Scientist: An arginine stands out on a strand of our target, bacterial lactoylglutathione lyase, its charged tip carried on a long hydrocarbon stem. The binder is an antibody Fv.

The target sequence is: MLRTDHVALPVSDMDEAIKFYVEKLGLPLLSREVDPVQQEEFTFLALEGGNLELLKSLAHPFEKPQLKPPYCPHLALATEDMTATLKLIEEQHLPIVTGPLKIEDKVTWLYIADPDNNVIEFVQWLAQ

The starting design is: VH: EVTLKESGPALVKPTQTLTLTCTFSGFSFDVRGEAIGWIRQPPGKALEWLANIKSNDEKDYNPSLKNRLTISKDTSKNQVVLTMTNMDPVDTATYYCARATSSFFDVWGQGTMVTVSS VL: DIQMTQSPSSLSASVGDRVTITCLASEDIEGWLAWYQQKPGKAPKLLIYAANALRSGVPSRFSGSGSGTDYTLTISSLQPEDFATYYCQQVYSSSWTFGGGTKVEIK

This is the structural model for those sequences.
């Protein structure tokens, strides 16, 4: 039976990425390791139902993606309080890509960018 | 901010046991891939690695000194302790503790000078 | 136990010079090598990890290269603040060993 193990995001600077995801977003840091043979640095952060991997190539220059619709791929994180999430975004100066957006009585969401233009969605589903 | 600070006696007599404490802050020392190690440097000489302890309590010692070294940790106190027995004047050095990520020492303490003299 | 032979033991160079420092490992260390800079009276500072990866905040004039047993630190254009002693370290085995150091003096 298949289950979610992790999703990986490329990063150019592991220290800056850890500041973003651990210090600003509050994800628990599980591991940080270097593999000189594969020429990779990788960090695992806890998510509910799997992990987030931050992956830096030591061998290849980073190529920052262009932010354009439909803003994919992205990682979506559910929030139970979009107002509190918006306050966090403001206090931590997290760059909003677009939103907040909504479908009346169903969902509200927005997109932010990490330092490497990985797109992160915050989504709040309304009870049905 | 990650910091480490060495403490212990500045002077010991030959044959005595040295106990050094590394007090760390800014990280929980519970992440896979983290270690804290001890490195010494005699005046005007090269760096010499002594011992490491990993967050999972796995330990490694310099083989030439292993019979004299013990490393331990108490994460509730944010401390790592190095004990070195049977001190000799040749052991006079600055002693550093440092944090490692996959064995690469990325944050160092300021060092503490230990003199072994009659 | 893996021995690290670092050369030269000292050198003098002018500002703007290209400086090359070499470390030889007694056996294949598969890129498990770090370079440190140490200024007088200070703790060492990590410059390069995994043989070729520049630590965040380290100037791009520093570079590391090599594989197997042969590793090199290069300073492409020496600056006055680069006066220091440089150490390599293998972290391949459970016996982490340093090179003997290279003292760089700026004329």
């Amino acid at each position: 039976m298949l289950r979610t193990d992790h999703v990986a995001l490329p990063v150019s600077d592991m220290d800056e990425a850890i500041k973003f995801y651990v210090e600003k977003l509050g994800l628990p840091l599980l591991s940080r390791e270097v593999d000189p043979v594969q020429q990779e640095e990788f960090t695992f952060l806890a998510l509910e139902g799997g992990n987030l991997e931050l992956l830096k190539s030591l061998a290849h220059p980073f190529e920052k993606p262009q932010l354009k619709p439909p803003y994919c791929p992205h990682l979506a994180l559910a929030t139970e309080d979009m107002t509190a999430t918006l306050k966090l975004i403001e206090e931590q100066h997290l760059p909003i890509v677009t939103g907040p957006l909504k479908i009346e009585d169903k969902v509200t969401w927005l997109y932010i960018a990490d330092p490497d233009n990985n797109v992160i969605e915050f989504v709040q589903w309304l009870a049905q | 901010e990650v910091t480490l600070k060495e403490s212990g006696p500045a002077l010991v007599k030959p044959t005595q046991t040295l106990t050094l404490t590394c007090t760390f802050s800014g990280f929980s020392f519970d992440v896979r891939g983290e270690a804290i190690g001890w490195i010494r440097q005699p005046p005007g000489k090269a760096l010499e690695w002594l011992a490491n302890i990993k967050s999972n309590d796995e330990k490694d010692y310099n083989p030439s000194l292993k019979n004299r070294l013990t490393i331990s940790k108490d994460t509730s106190k944010n401390q790592v302790v190095l004990t070195m027995t049977n001190m000799d004047p040749v052991d006079t050095a600055t002693y550093y503790c440092a944090r490692a990520t996959s064995s690469f020492f990325d944050v160092w303490g300021q060092g503490t000078m230990v003199t072994v003299s009659s | 136990d893996i021995q690290m032979t670092q050369s030269p033991s000292s050198l003098s160079a002018s500002v703007g010079d290209r400086v090359t420092i070499t470390c030889l490992a007694s056996e294949d260390i598969e890129g498990w090598l770090a370079w440190y800079q140490q200024k007088p009276g200070k703790a060492p500072k990590l410059l390069i990890y995994a043989a070729n990866a520049l630590r965040s905040g380290v100037p791009s004039r520093f570079s590391g290269s090599g594989s197997g047993t042969d590793y090199t630190l290069t300073i492409s254009s020496l600056q006055p603040e680069d006066f220091a002693t440089y150490y390599c370290q293998q972290v391949y085995s459970s016996s982490w060993t340093f090179g003997g150091g290279t003292k760089v003096e700026i004329k």

H: and L: mark the binder's heavy and light chains, and target residues have no prefix. Numbering is sequential along each chain. How does the starting design sit?

Colleague: Every structure and effect on binding here is a computed prediction, not a measurement. In CDR-H1, H:Arg32 pairs its backbone with the target's Leu30 and Arg32, the arginine you mention. CDR-H3 lies against Arg32 and Val34, while the light chain meets the Pro36 loop and polar residues including Gln39 and Glu41.

Scientist: What do H:Arg32Gln, H:Ser102Thr and L:Ala50Glu together do to the strength of the complex?

Colleague: They are predicted to weaken it greatly, so the start remains the running best. H:Arg32 has a salt bridge to Glu33, H:Ser102 hydrogen-bonds to the Val34 backbone, and L:Ala50 rests on Pro36. The mutant cannot be placed reliably. Losing the positive charge or putting a carboxylate against proline could hurt, but the changes cannot be separated.

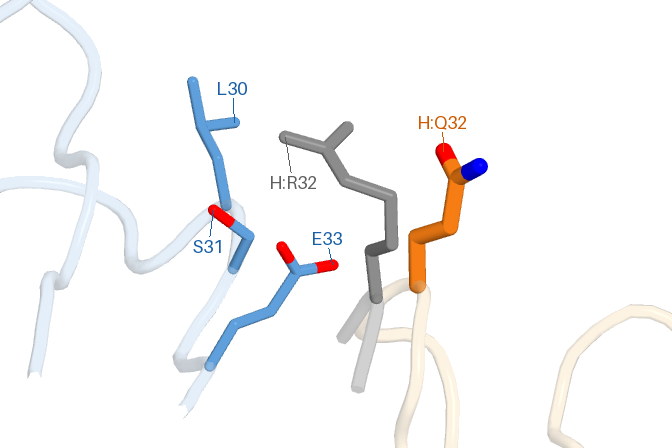
H:Arg32Gln is laid onto the earlier pose, with the old side chain gray, the new one orange, and target Leu30, Ser31 and Glu33 blue. Here and below, any dashes link polar atoms that lie close in one sampled model; the text follows the consensus of the predictions, so the two can differ.

Scientist: What is the expected binding outcome of H:Thr101Ile?

Colleague: Probably improved binding, and this mutant becomes the running best. Both side chains lie against the target's Arg32. Isoleucine keeps threonine's branch next to the backbone but replaces the hydroxyl with hydrocarbon, which plausibly fits the arginine's stem better.

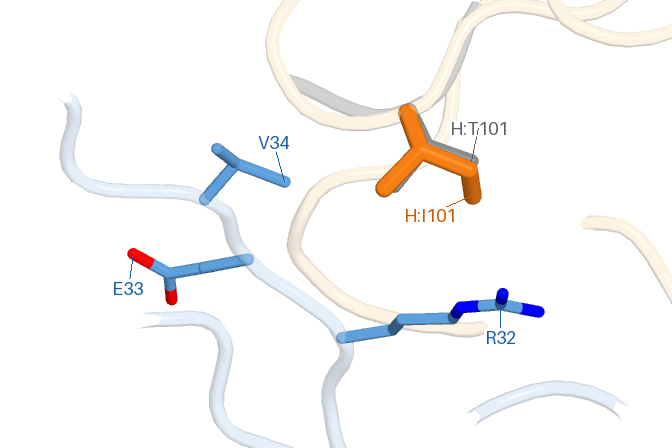
H:Thr101Ile is shown with target Arg32, Glu33 and Val34.

Scientist: Suppose someone swaps in H:Val31Arg and L:Ala50Trp. Would that be an upgrade for binding?

Colleague: No, a large predicted downgrade, and neither is kept. H:Val31 nestles against Leu29 and Ser31, and L:Ala50 against Pro36. Both replacements are much bigger, so crowding is a reasonable guess, though there is no trustworthy arrangement of the mutant to confirm it.

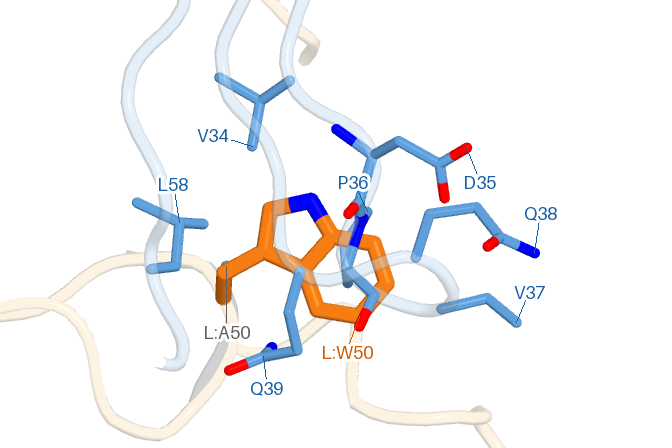
L:Ala50Trp is laid onto the earlier pose, near target Val34 through Gln39 and Leu58.

Scientist: Do H:Arg32Gly and H:Ile101Trp improve complementarity at the interface?

Colleague: No, modelled binding worsens, and the running best stands. Glycine keeps the backbone hydrogen bonds to Leu30 and Arg32 but gives up the Ser31 contact and the Glu33 salt bridge. Tryptophan still lies on the target's Arg32. Elsewhere, H:Ser102 gains a hydrogen bond to Glu33, and the positive charges of H:Arg99 and target Arg32 move apart. Those benefits apparently fail to offset the missing side chain, the bulky ring, or both.

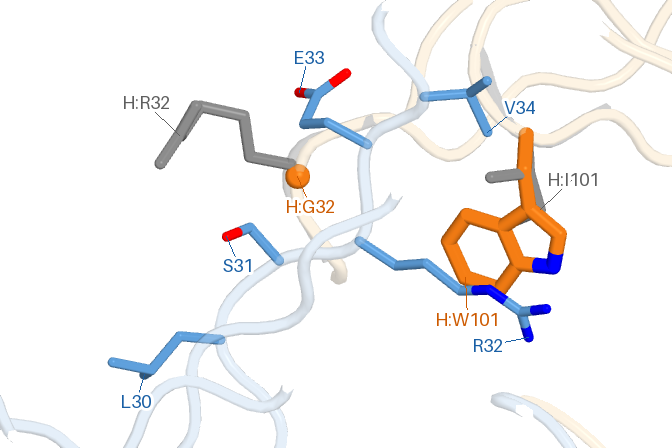
H:Arg32Gly and H:Ile101Trp are shown with target Leu30 through Val34.

Scientist: What do H:Ser102Trp, L:Asn52Leu and L:Leu54Trp do to the strength of the complex?

Colleague: They weaken it sharply in the prediction and are dropped. H:Ser102 hydrogen-bonds to the Val34 backbone and L:Asn52 to Gln39, while L:Leu54 only grazes Lys56. The mutant's placement is uncertain, but leucine's side chain cannot hydrogen-bond, and tryptophan is unlikely to fit where a small hydroxyl approaches the target's backbone.

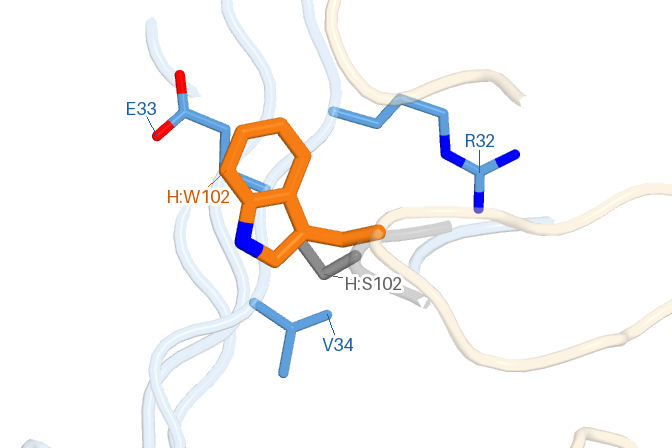
H:Ser102Trp is shown with target Arg32, Glu33 and Val34.

Scientist: What is the expected binding outcome of L:Trp96Leu?

Colleague: Probably unchanged binding, so the tryptophan stays. Neither residue at this CDR-L3 position touches the target consistently. L:Trp32 picks up contact with Asp35, while H:Phe104 loses its packing against Pro36 and L:Tyr49 its packing against Glu41. These indirect shifts seem to have little net effect.

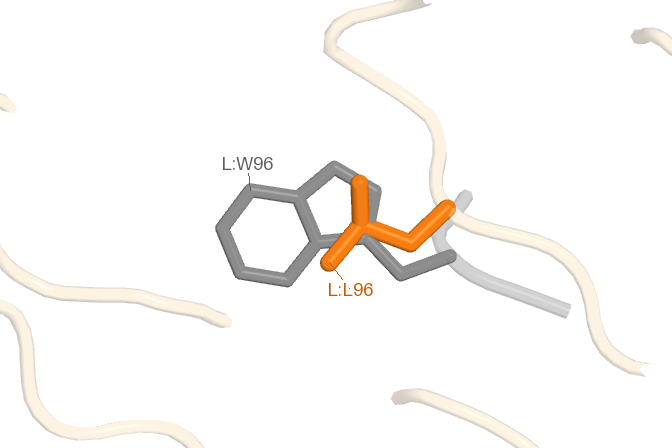
L:Trp96Leu is shown, with no target residue close enough to draw.

Scientist: Suppose someone swaps in H:Arg32Ser, L:Glu30Leu and L:Trp32Met. Is that an upgrade?

Colleague: No, a steep computed downgrade, and none carries forward. L:Glu30 only brushes Pro36 and Val37, but L:Trp32 lies against Pro36, and aromatic rings make good partners for proline. Losing that ring along with the H:Arg32 salt bridge could loosen both chains' hold. That is an inference, since no dependable pose emerges.

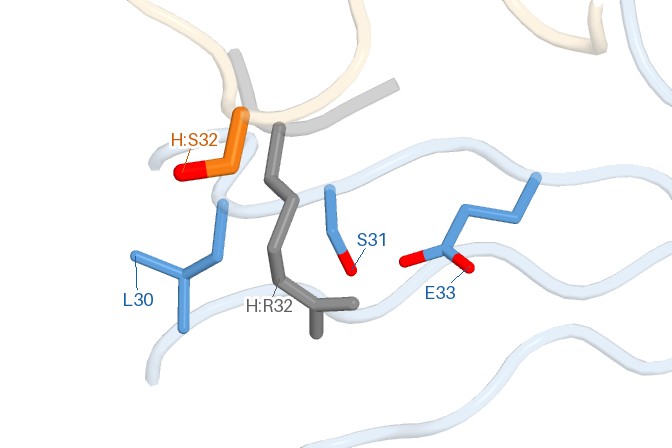
H:Arg32Ser is laid onto the earlier pose beside target Leu30, Ser31 and Glu33.

Scientist: Do L:Gly31Ser, L:Tyr49Arg and L:Ser56Thr improve complementarity with the target?

Colleague: No, predicted binding worsens, and they are set aside. The framework residue L:Tyr49 packs against Val34 and Glu41 and hydrogen-bonds to Glu41 and Lys56. Arginine forms a salt bridge with Glu41, but leaves Val34 and brings positive charge near Lys56. A neutral hydroxyl may suit that mixed pair of charges better. Meanwhile, L:Thr56 touches Asp13 without serine's hydrogen bond, L:Ser31 skims Pro36 as glycine does, and the L:Ala50 backbone gains a hydrogen bond to Gln39, so the blame cannot be pinned on one change.

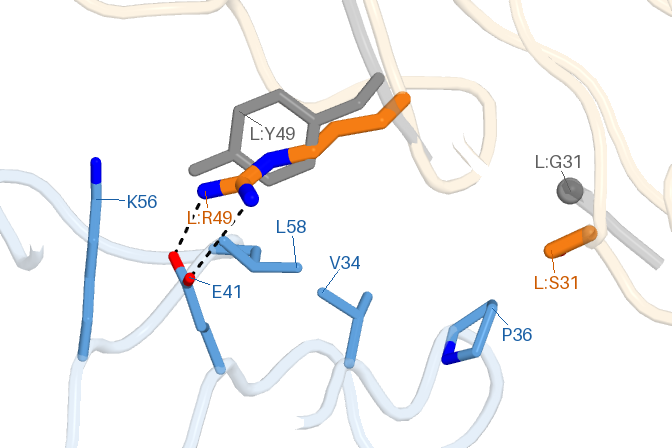
L:Tyr49Arg and L:Gly31Ser are shown with target Val34, Pro36, Glu41, Lys56 and Leu58.

Scientist: What do H:Ile36Val, H:Glu58Lys and L:Trp32Tyr do to the strength of the complex?

Colleague: Nothing notable is predicted, and the running best stays. Neither heavy-chain position engages the target steadily, before or after. Tyrosine takes over tryptophan's contact with Pro36, suggesting that another aromatic ring can serve there.

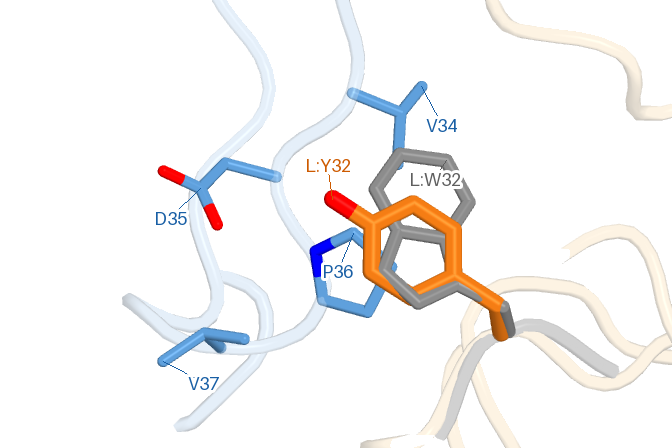
L:Trp32Tyr is shown with target Val34, Asp35, Pro36 and Val37.

Scientist: What is the expected binding outcome of H:Arg32Lys with L:Arg55Gln?

Colleague: Probably improved binding, and both join H:Ile101 in the running best. Lysine preserves the backbone pairing and the Ser31 contact, though it rests against Glu33 without arginine's salt bridge. L:Gln55 just reaches Asp15, where L:Arg55 has no lasting contact. The salt bridge thus looks dispensable, but the contacts don't explain the gain or say which change supplies it.

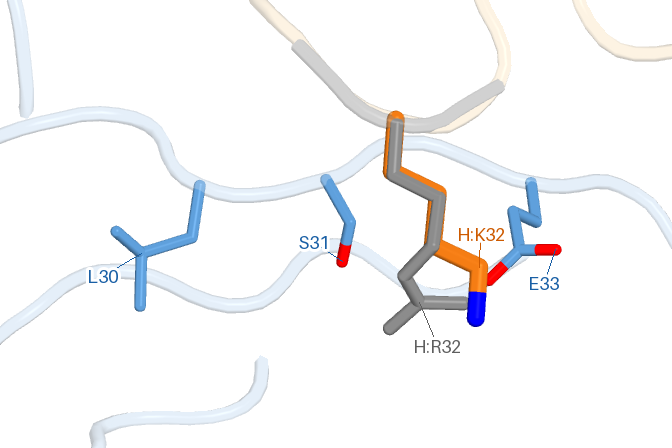
H:Arg32Lys is shown with target Leu30, Ser31 and Glu33.

Scientist: Suppose someone swaps in H:Val31Ile, H:Lys32His and L:Ala50Trp. Would that be an upgrade?

Colleague: No, a severe downgrade is expected, and all are discarded. H:Val31 and H:Lys32 fit along Leu29 through Glu33, and L:Ala50 meets Pro36, but the mutant finds no convincing position. Both mutants carrying L:Ala50Trp fare this way, which hints at little room beside Pro36, although each includes other changes.

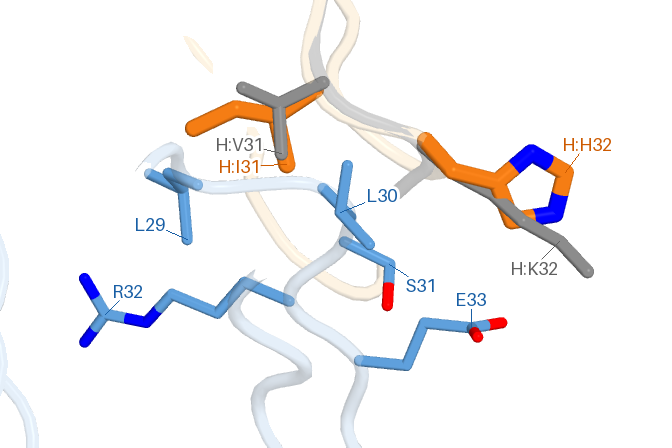
H:Lys32His and H:Val31Ile are laid onto the earlier pose along target Leu29 through Glu33.

Scientist: Do H:Ser102Gly and L:Tyr49Ile improve complementarity at the interface?

Colleague: No, computed binding worsens greatly, so neither is kept. Glycine lacks the hydroxyl that H:Ser102 offers the Val34 backbone. Isoleucine cannot reproduce the hydrogen bonds from L:Tyr49 to Glu41 and Lys56, and may not span Val34 and Leu58 as the ring does. Either loss could matter, and the modelled complex is too uncertain to show new contacts.

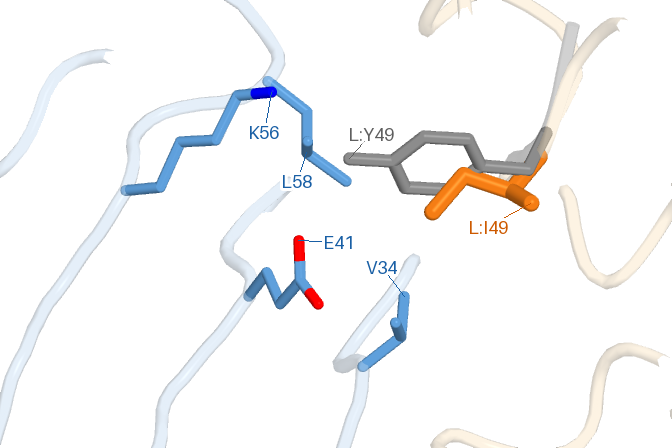
L:Tyr49Ile is shown with target Val34, Glu41, Lys56 and Leu58.

Scientist: What does H:Ile101Leu do to the strength of the complex?

Colleague: It is predicted to weaken it, so isoleucine stays. Both touch the target's Arg32, so the contacts alone don't distinguish them. Leucine has the same size and similar hydrophobicity but branches farther from the backbone, which suggests that shape matters here as well as nonpolar character.

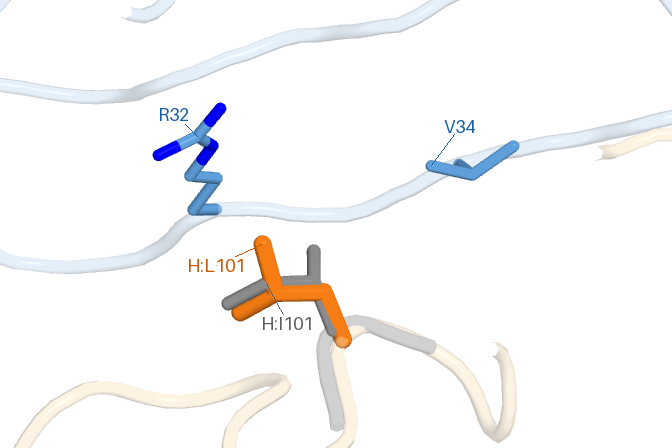
H:Ile101Leu is shown with target Arg32 and Val34.

Scientist: What is the expected binding outcome of H:Phe104Leu?

Colleague: Probably much diminished binding, and phenylalanine is retained. Its ring bridges Val34 and Pro36, whereas leucine reaches only Val34. Since this change comes alone, the loss belongs to this position. L:Trp96Leu also disrupts the Pro36 contact with little effect, however, so the ring probably contributes more, perhaps by filling space or supporting CDR-H3.

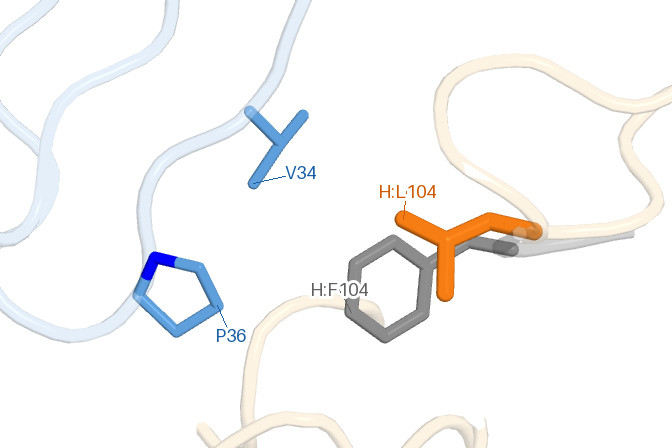
H:Phe104Leu is shown with target Val34 and Pro36.

Scientist: Suppose someone swaps in H:Phe29Leu, H:Glu34Leu and H:Asp60Asn. Is that an upgrade?

Colleague: Yes, a predicted upgrade, and all enter the running best. None of the old residues holds a steady target contact, and of the new ones only H:Leu34 grazes Arg32. H:Ser102 gains packing against Glu33 as H:Lys32 loses it, and L:Tyr49 no longer packs against Glu41. Subtle loop reshaping or the removal of negative charge might help, but the contacts give no clear explanation.

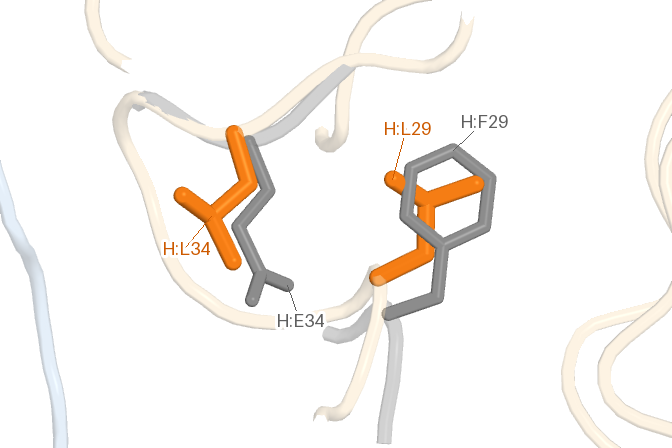
H:Glu34Leu and H:Phe29Leu are shown, with no target residue close enough to draw.

Scientist: Does H:Ile101Gln improve complementarity with the target?

Colleague: No, modelled binding worsens, and isoleucine remains. Glutamine keeps the contact with Arg32, adds one with Val34, and hydrogen-bonds to Arg32 and Glu41. More contacts need not mean a better fit: an amide must shed water to enter an interface, and its new bonds may not repay that cost.

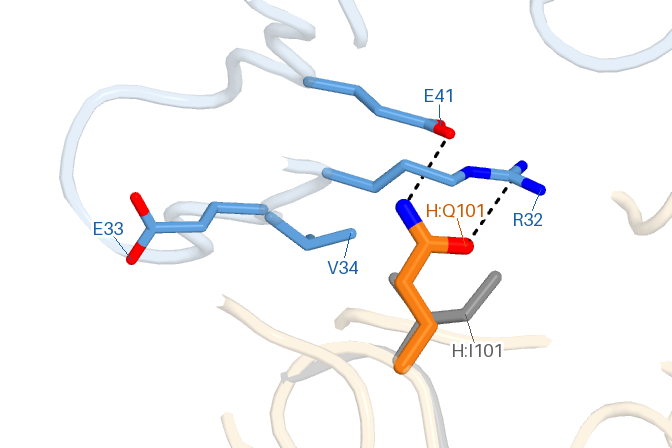
H:Ile101Gln is shown with target Arg32, Glu33, Val34 and Glu41.

Scientist: Which design comes out best overall?

Colleague: The one carrying H:Phe29Leu, H:Arg32Lys, H:Glu34Leu, H:Asp60Asn, H:Thr101Ile and L:Arg55Gln. It is predicted to bind far better than the start, with a confidently modelled interface.

Its sequence is: VH: EVTLKESGPALVKPTQTLTLTCTFSGFSLDVKGLAIGWIRQPPGKALEWLANIKSNDEKNYNPSLKNRLTISKDTSKNQVVLTMTNMDPVDTATYYCARAISSFFDVWGQGTMVTVSS VL: DIQMTQSPSSLSASVGDRVTITCLASEDIEGWLAWYQQKPGKAPKLLIYAANALQSGVPSRFSGSGSGTDYTLTISSLQPEDFATYYCQQVYSSSWTFGGGTKVEIK

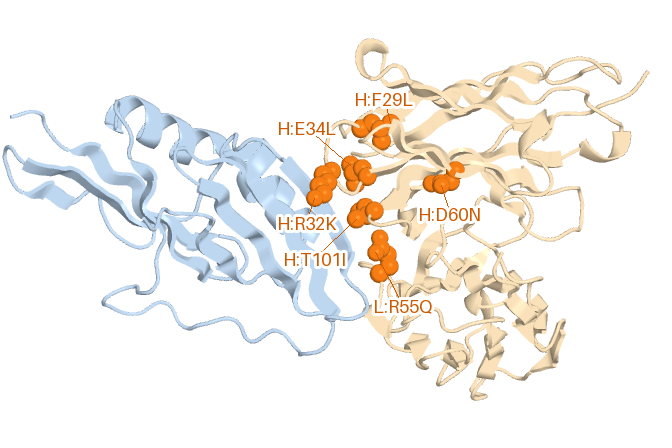
The whole final complex is shown with the target pale blue, the binder pale orange, and side chains that differ from the start as orange spheres.

Scientist: What does this target want from a binder?

Colleague: The predictions favor backbone pairing with Leu30 and Arg32, alongside closely fitted packing over Arg32, Val34 and Pro36. The clearest evidence, from single changes, supports nonpolar, beta-branched H:Ile101 against the arginine and aromatic H:Phe104 across the valine and proline. Leucine is a poorer substitute for either, and threonine or glutamine falls short of the isoleucine.

More tentatively, the combined changes favor compact H:Val31 and L:Ala50, an aromatic ring such as L:Trp32 on Pro36, and H:Lys32 along the paired strand. They also support keeping the hydrogen bonds from H:Ser102 to the Val34 backbone, L:Tyr49 to Glu41 and Lys56, L:Asn52 to Gln39, and L:Ser56 to Asp13. Positions at the edge of the interface or beyond it are worth varying too. The predictions argue against forcing bulk into the small contact positions, stripping away those hydrogen-bonding groups, or placing positive charge beside the target's Lys56.